Reading a nanobody interface on Sel1

A cysteine sits at the end of a helix, just where the chain turns into a glycine-rich loop. That corner is the heart of our site on the target, Sel1 from Stappiaceae, and our binder is a nanobody.

Target sequence: MARYEVHSEELAGFGESQMSADILFQMGLDSACGRNGFTDLVTAHKWFNIAALKGNKAAVQYRKEISDEMTREEIAEAQRSAREWLSMH

Starting nanobody: QVQLQESGGGLVQAGGSLRLSCAASGRTFSIIDTGWFRQAPGKEREFVAAILIKSGITNYADSVKGRFTISRDNAKNTVYLQMNSLKPEDTAVYYCAAGATSPSGERQLYWGQGTQVTVSS

The two are predicted to dock like this:
Amino acid sequence: MARYEVHSEELAGFGESQMSADILFQMGLDSACGRNGFTDLVTAHKWFNIAALKGNKAAVQYRKEISDEMTREEIAEAQRSAREWLSMH
Amino acid sequence: QVQLQESGGGLVQAGGSLRLSCAASGRTFSIIDTGWFRQAPGKEREFVAAILIKSGITNYADSVKGRFTISRDNAKNTVYLQMNSLKPEDTAVYYCAAGATSPSGERQLYWGQGTQVTVSS
Repeated sequence: MARYEVHSEELAGFGESQMSADILFQMGLDSACGRNGFTDLVTAHKWFNIAALKGNKAAVQYRKEISDEMTREEIAEAQRSAREWLSMH
Repeated sequence: QVQLQESGGGLVQAGGSLRLSCAASGRTFSIIDTGWFRQAPGKEREFVAAILIKSGITNYADSVKGRFTISRDNAKNTVYLQMNSLKPEDTAVYYCAAGATSPSGERQLYWGQGTQVTVSS
């Protein structure tokens, strides 16, 4: 009987889920406060959405704050892109 | 269309503090974010910290988290970097950079001239 090697990301408990959420939150920050001066609020909103869903509480507030600087169309695109990312990960 | 002037650099002993200022002029209403980068001799320029001007959201490099604080005074069009617990590794030329929207709507990056920070052991 062959023994499966289980992928850690699927069985990682709450600790790895929180680390993943914190990494996604940092990706949002990097997009919002561009490391090369290139702010991309659509990408930031996307990552904050995903981070918030995965349990990062700061991402909820930051998403709200950057939404005040975004158009309705930009927010819709960020939401669509987040759903797309989640469907593939 | 945006001019940036850094100030506040100098020589300080390890463990000391400095506060850098970045004053913006010109089309300051078009500035979206302002940040600090640094370059030591023989090394590539690296990100230090940045702040979104409108929301105040901040971002920091791991090497400075807990020691440096970026802040803004929008009335003065000035961004500050408070640097505490300075280490010799923080020795570099510090550059202010601002991302702004051009009149045509394109994003542009503007740089200051740099200010030297030297941390002696």

No binding is measured here: every structure is a prediction, and every outcome is inferred from one. Residues are numbered sequentially along each chain, not by an antibody scheme.

At the start, the binder's CDR2 lies against the target's helices, including that cysteine, Cys33. CDR1 and CDR3 meet the target's loop, and framework residues Phe37 and Phe47 rest against target Arg35. Each mutant is made from the best design so far, the reference, and compared with it.

1. Q: Binder Ser55 grazes target Glu65 and Glu69, and binder Arg107 hydrogen-bonds to the backbone of target Thr39. Where does S55A/R107Q belong: stronger binder, weaker binder, or no change?

A: Predicted much weaker. The mutant finds no reliable pose, so we have no contacts to explain the loss and cannot divide it between the edits.

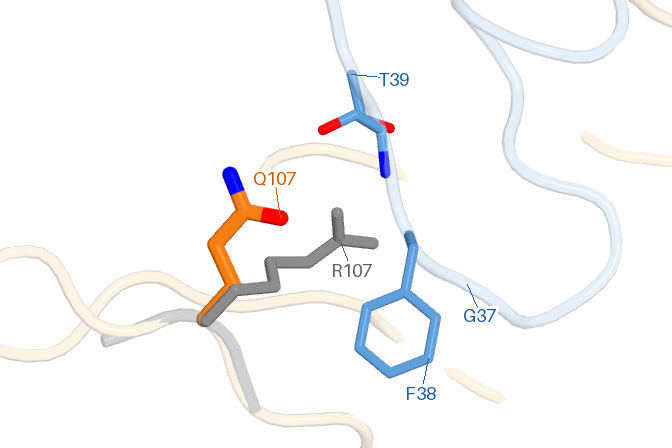
R107Q, laid onto the reference pose near target Gly37, Phe38 and Thr39, with the old side chain gray, the new one orange and target residues blue. Only one of the repeated predictions is pictured each time, with dashes for its possible hydrogen bonds; a bond that most other predictions lack is treated as absent in the text.

2. Q: Binder Phe29 has no steady contact with the target, while Ser55 brushes its two glutamates. Judge F29S/S55A: does predicted binding drop?

A: No, it climbs, and this becomes the reference. The backbone of Ala55 hydrogen-bonds to target Glu69, and binder Ile57 gains contact with target Cys33. Ser29 stays out of the interface. CDR2 may be settling more closely, but neither edit can claim sole credit.

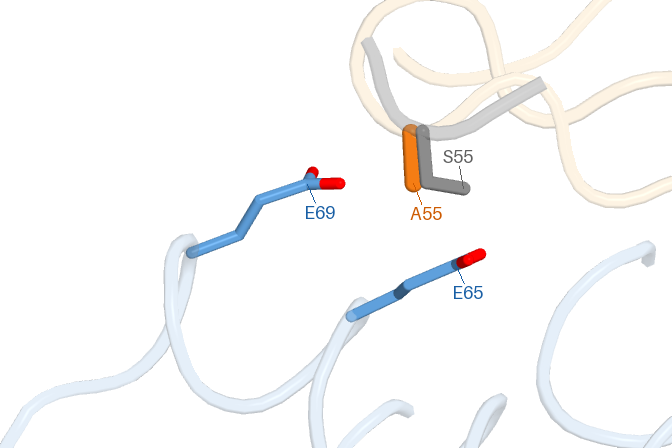
S55A beside target Glu65 and Glu69.

3. Q: Binder Gly99 makes no lasting contact. Arg107 lies against target Phe38 and Thr39 and bonds to the latter's backbone. Does G99D/R107Q make a weaker binder?

A: No, a stronger one by prediction, and we keep both edits. Asp99 and Gln107 each touch target Phe38 and hydrogen-bond to the Thr39 backbone. That exposed backbone seems to suit polar partners.

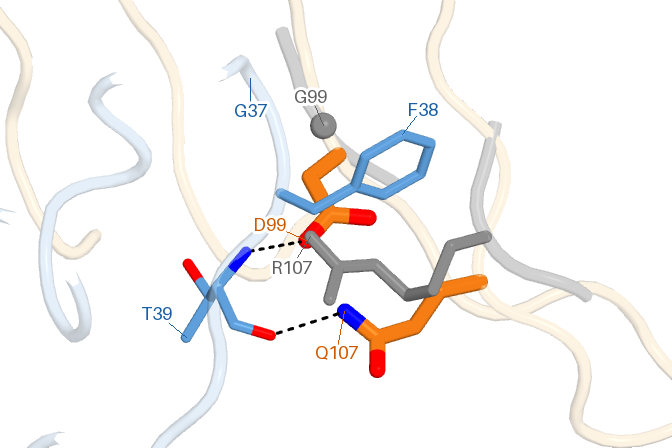
R107Q and G99D beside target Gly37, Phe38 and Thr39.

4. Q: Binder Thr58 skims target Leu29 and Cys33. Asn59 rests on both and hydrogen-bonds to target Gln26 and Asp30. Would T58I/N59L bind more weakly than the reference, or more strongly?

A: Far more weakly, most likely, since the model cannot place it with confidence. Leucine cannot make the side-chain hydrogen bonds of asparagine, a plausible cause, though T58I may contribute.

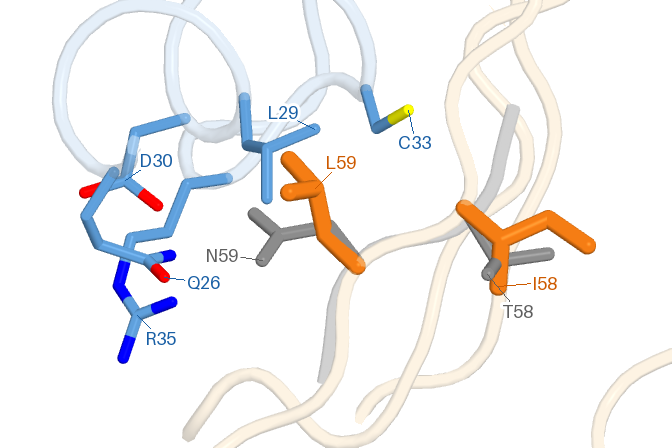
N59L and T58I, laid onto the reference pose near target Gln26, Leu29, Asp30 and Cys33.

5. Q: Binder Gln108 just reaches target Phe38, and Leu109 sits against target Gly37 and Phe38. Is Q108H/L109F stronger, weaker, or unchanged?

A: Predicted weaker. His108 remains marginal, and Phe109 keeps Phe38 but loses Gly37, although binder Asp99 adds a bond to target Thr39. A rigid ring may follow this loop less well than leucine, but the edits are not separated.

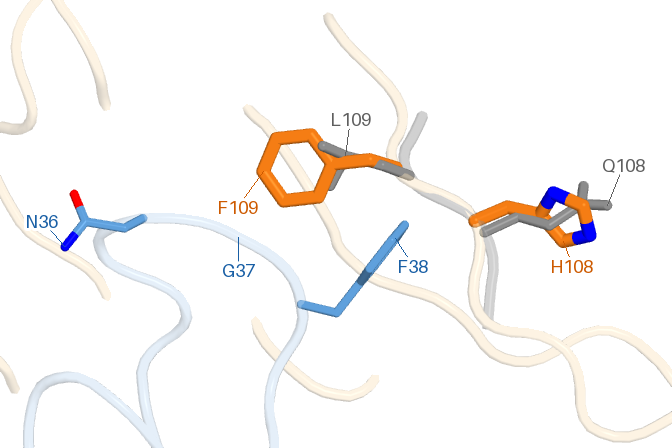
L109F and Q108H beside target Asn36, Gly37 and Phe38.

6. Q: Binder Asp33 touches target Cys33 and hydrogen-bonds to target Thr39 and the Gly34 backbone. Binder Lys54 leans on target Glu69. With D33E/K54F, does binding drop?

A: Yes, steeply in the prediction, and no convincing pose emerges. Glutamate may overshoot the short reach of those bonds, and phenylalanine removes a positive charge beside an acid. Either could be responsible.

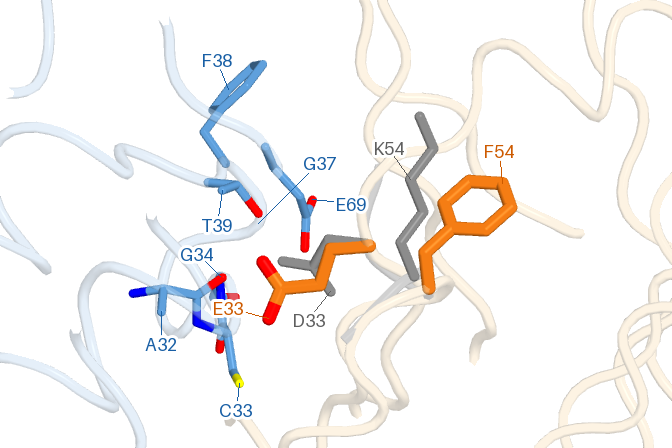
D33E and K54F, laid onto the reference pose near target Cys33, Gly34, Thr39 and Glu69.

7. Q: Binder Asp99 contacts target Phe38 and bonds to the Thr39 backbone. Does the reversion D99G weaken the binder?

A: No, predicted binding is about unchanged, and the reference keeps Asp99. Gly99 only grazes target Gly37 and two contacts elsewhere lapse, while binder Gln107 picks up packing against target Thr39. So the gain in mutant 3 probably owes more to R107Q. Notice also that this mutant differs from mutant 1 only by F29S. Ser29 apparently matters, for reasons the contacts do not reveal.

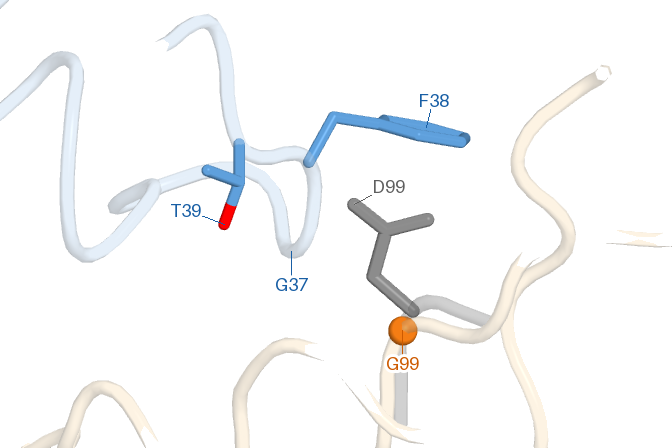
D99G beside target Gly37, Phe38 and Thr39.

8. Q: Return to binder Asp33, with its contacts to target Cys33, Gly34 and Thr39. Would D33N bind more weakly or more strongly?

A: More strongly, the model suggests, and it becomes the reference. Asn33 keeps the Thr39 bond and trades the other two contacts for a bond to the backbone of target Gly37. Binder Phe37 now reaches that glycine too, and binder Leu52 swaps target Leu41 for Ala32. An amide has the same reach as aspartate but can donate hydrogen bonds as well as accept them, which probably suits a loop lined with backbone carbonyls.

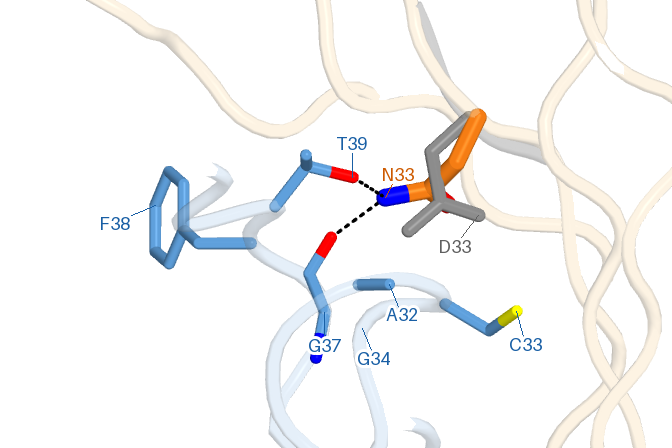
D33N beside target Cys33, Gly34, Gly37 and Thr39.

9. Q: Binder Ile32 rests on target Thr39, and binder Leu52 on target Ala32 and Thr39. How do we sort I32F/L52I: stronger, weaker, or no change?

A: Much weaker, as computed. Phe32 hardly reaches Thr39, and Ile52 leaves it for target Cys33 while keeping Ala32. Binder Asp99 adds a bond to Thr39, but both hydrophobic contacts with the threonine have faded. Shape seems to count as much as greasiness.

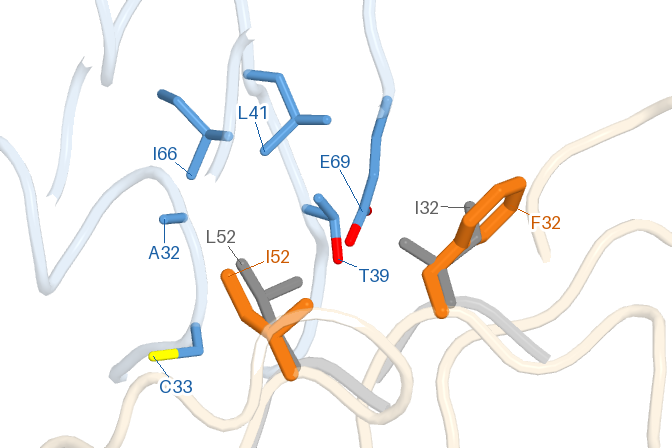
L52I and I32F near target Ala32, Cys33 and Thr39.

10. Q: Binder Ala50 sits against target Cys33. Judge A50V: does binding fall?

A: Yes, it is predicted to fall. Val50 still touches the cysteine, and binder Leu52 now does too. The contacts show no loss to explain this, though a branched side chain may crowd a tight spot.

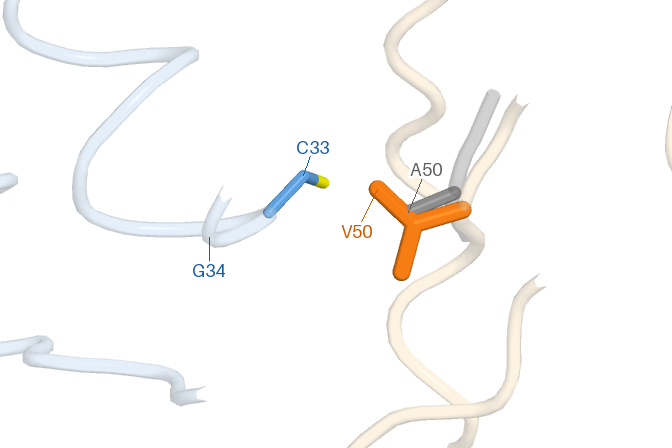
A50V beside target Cys33 and Gly34.

11. Q: Binder Leu52 covers target Ala32 and Thr39, while Asp99 meets target Phe38 and the Thr39 backbone. Does L52F/D99F make a weaker binder?

A: Yes, far weaker by prediction, with no dependable pose. Since losing Asp99 is tolerated in mutant 7, added bulk at one or both positions is the likelier problem.

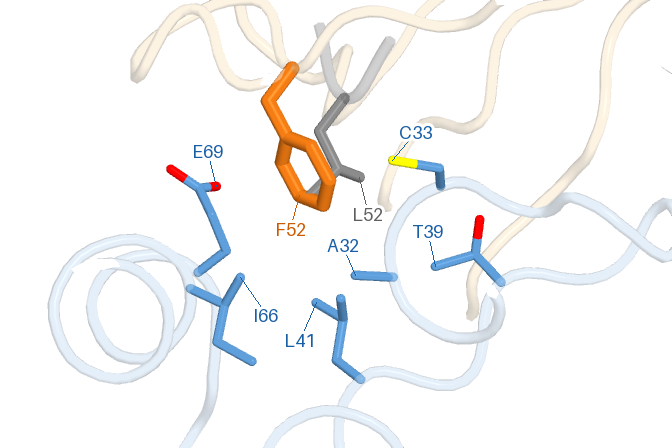
L52F near target Ala32, Cys33, Thr39 and Leu41.

12. Q: Binder Ala55 hydrogen-bonds through its backbone to target Glu69. Would A55D be weaker than the reference, or stronger?

A: Much weaker, most likely, as the modelled complex loses any settled arrangement. The edit puts a negative charge near target Glu65 and Glu69, so repulsion is a reasonable inference.

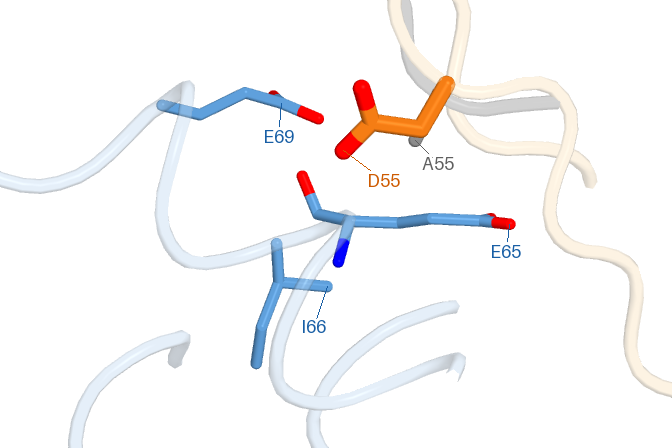
A55D, laid onto the reference pose near target Glu65, Ile66 and Glu69.

13. Q: Binder Ile57 bridges target Cys33 and Tyr62. Which bin takes I57F: stronger, weaker, or no change?

A: Weaker, by a large predicted margin. Phe57 keeps Tyr62 and reaches target Glu65 and Ile66, but leaves Cys33. Binder Asn33 loses both its hydrogen bonds, and Ala55 loses its bond to target Glu69. The ring seems to win local contacts by pushing the rest of the interface out of register.

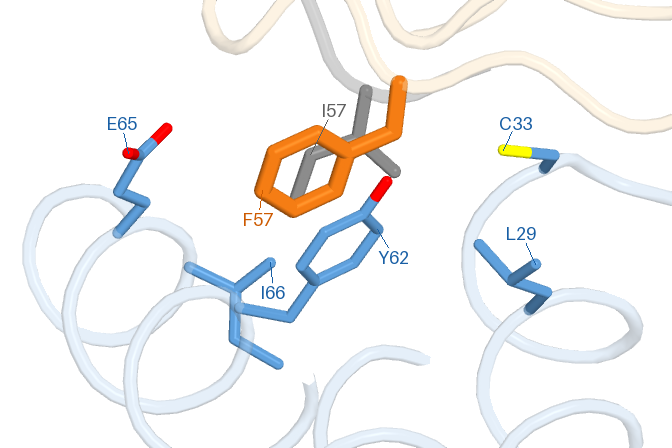
I57F among target Cys33, Tyr62, Glu65 and Ile66.

14. Q: Binder Asn59 bonds to target Gln26 and Asp30 and touches Leu29 and Cys33. Binder Asp99 meets target Phe38 and Thr39. Does binding drop with N59W/D99E?

A: Yes, predicted binding drops sharply, and the pose is uncertain. Tryptophan is probably too large to reproduce the asparagine's bonds. This echoes mutant 4, though again a second edit clouds the cause.

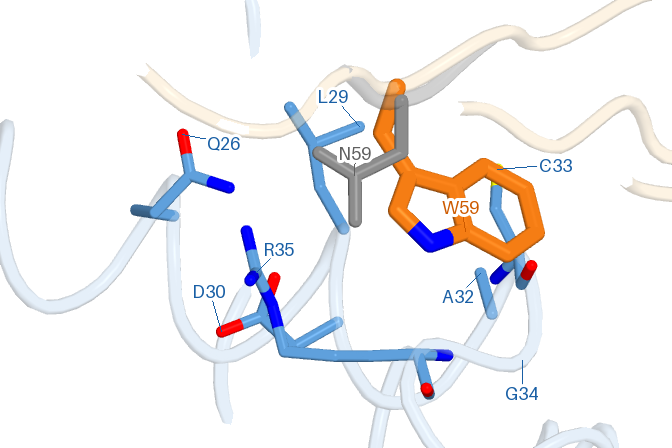
N59W, laid onto the reference pose near target Gln26, Leu29, Asp30 and Cys33.

15. Q: Take binder Ala50 again, against target Cys33. Does A50S weaken the binder?

A: No, computed binding holds about level, and Ala50 stays. Ser50 keeps the contact and adds a hydrogen bond to the cysteine's backbone, with no clear benefit. Set beside valine, this suggests that small size matters more here than polarity.

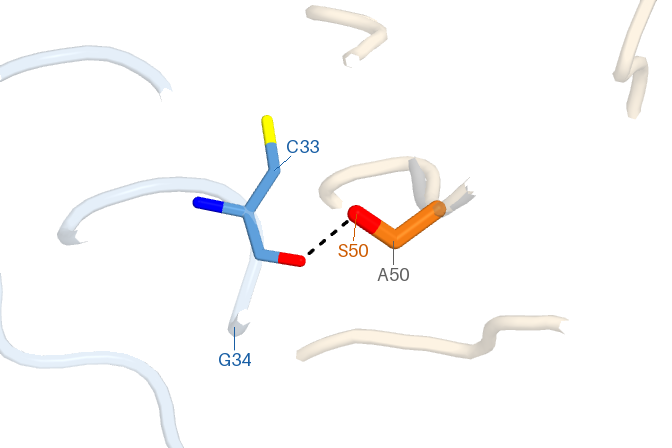
A50S beside target Cys33 and Gly34.

16. Q: Binder Leu109 lies against target Gly37 and Phe38. Would L109R bind more weakly or more strongly?

A: More weakly, the prediction says. Arg109 keeps Phe38 and bonds to the backbones of target Gly34 and Gly37. But binder Asn33 shifts from Gly37 to target Cys33, binder Phe37 loses Gly37, and binder Ile32 loses target Thr39. The new bonds appear to cost more among the neighbors than they return.

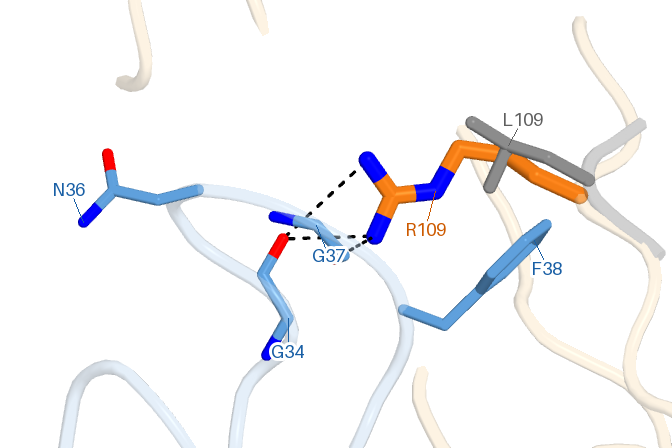
L109R beside target Gly34, Gly37 and Phe38.

17. Q: Binder Ile57 spans target Cys33 and Tyr62, and Asp99 contacts target Phe38 and Thr39. Is I57Y/D99L stronger, weaker, or unchanged?

A: Predicted much weaker, without a trustworthy pose. Given mutant 13, the ring at position 57 is the natural suspect, although D99L cannot be cleared.

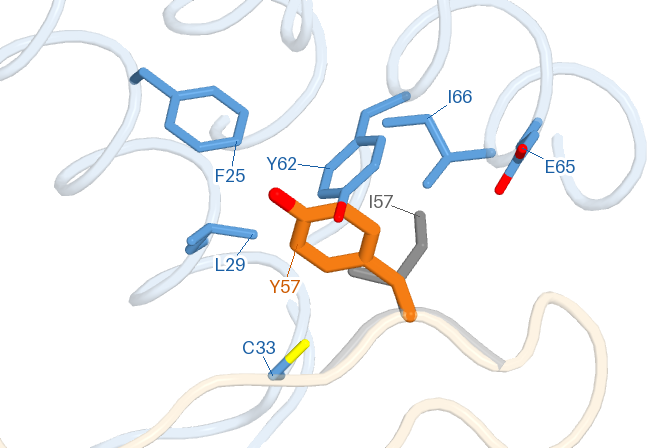
I57Y, laid onto the reference pose near target Leu29, Cys33, Tyr62 and Ile66.

The best design is mutant 8, carrying F29S/D33N/S55A/G99D/R107Q. It has a confidently modelled interface and is predicted to bind far better than the start.

Final nanobody: QVQLQESGGGLVQAGGSLRLSCAASGRTSSIINTGWFRQAPGKEREFVAAILIKAGITNYADSVKGRFTISRDNAKNTVYLQMNSLKPEDTAVYYCAADATSPSGEQQLYWGQGTQVTVSS

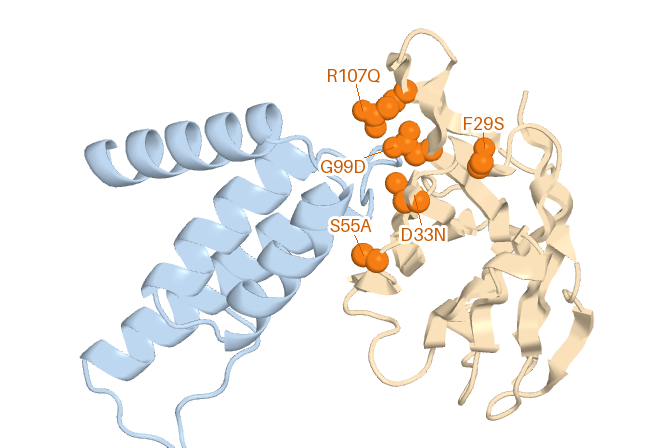
The final complex, with the target pale blue, the binder pale orange and side chains that differ from the start as orange spheres.

So what does this target want? Along its loop, the predictions favor neutral amides at binder positions 33 and 107, bonding to target Gly37 and Thr39. Aliphatic Ile32, Leu52 and Leu109 pack around them, and framework Phe37 and Phe47 cover target Arg35. Position 99 accepts aspartate or glycine, and serine is favored at 29 despite making no steady contact.

Around target Cys33, the predictions favor alanine or serine at binder position 50, isoleucine at 57, and Asn59 reaching target Gln26 and Asp30. By target Glu69, they favor keeping Lys54 and a small, uncharged residue at 55. They argue against an acid at 55, branching at 50, arginine at 109 and new aromatic rings across the interface, though only at 57 is a ring tested alone. In these models, an added contact is little help if it displaces the ones around it.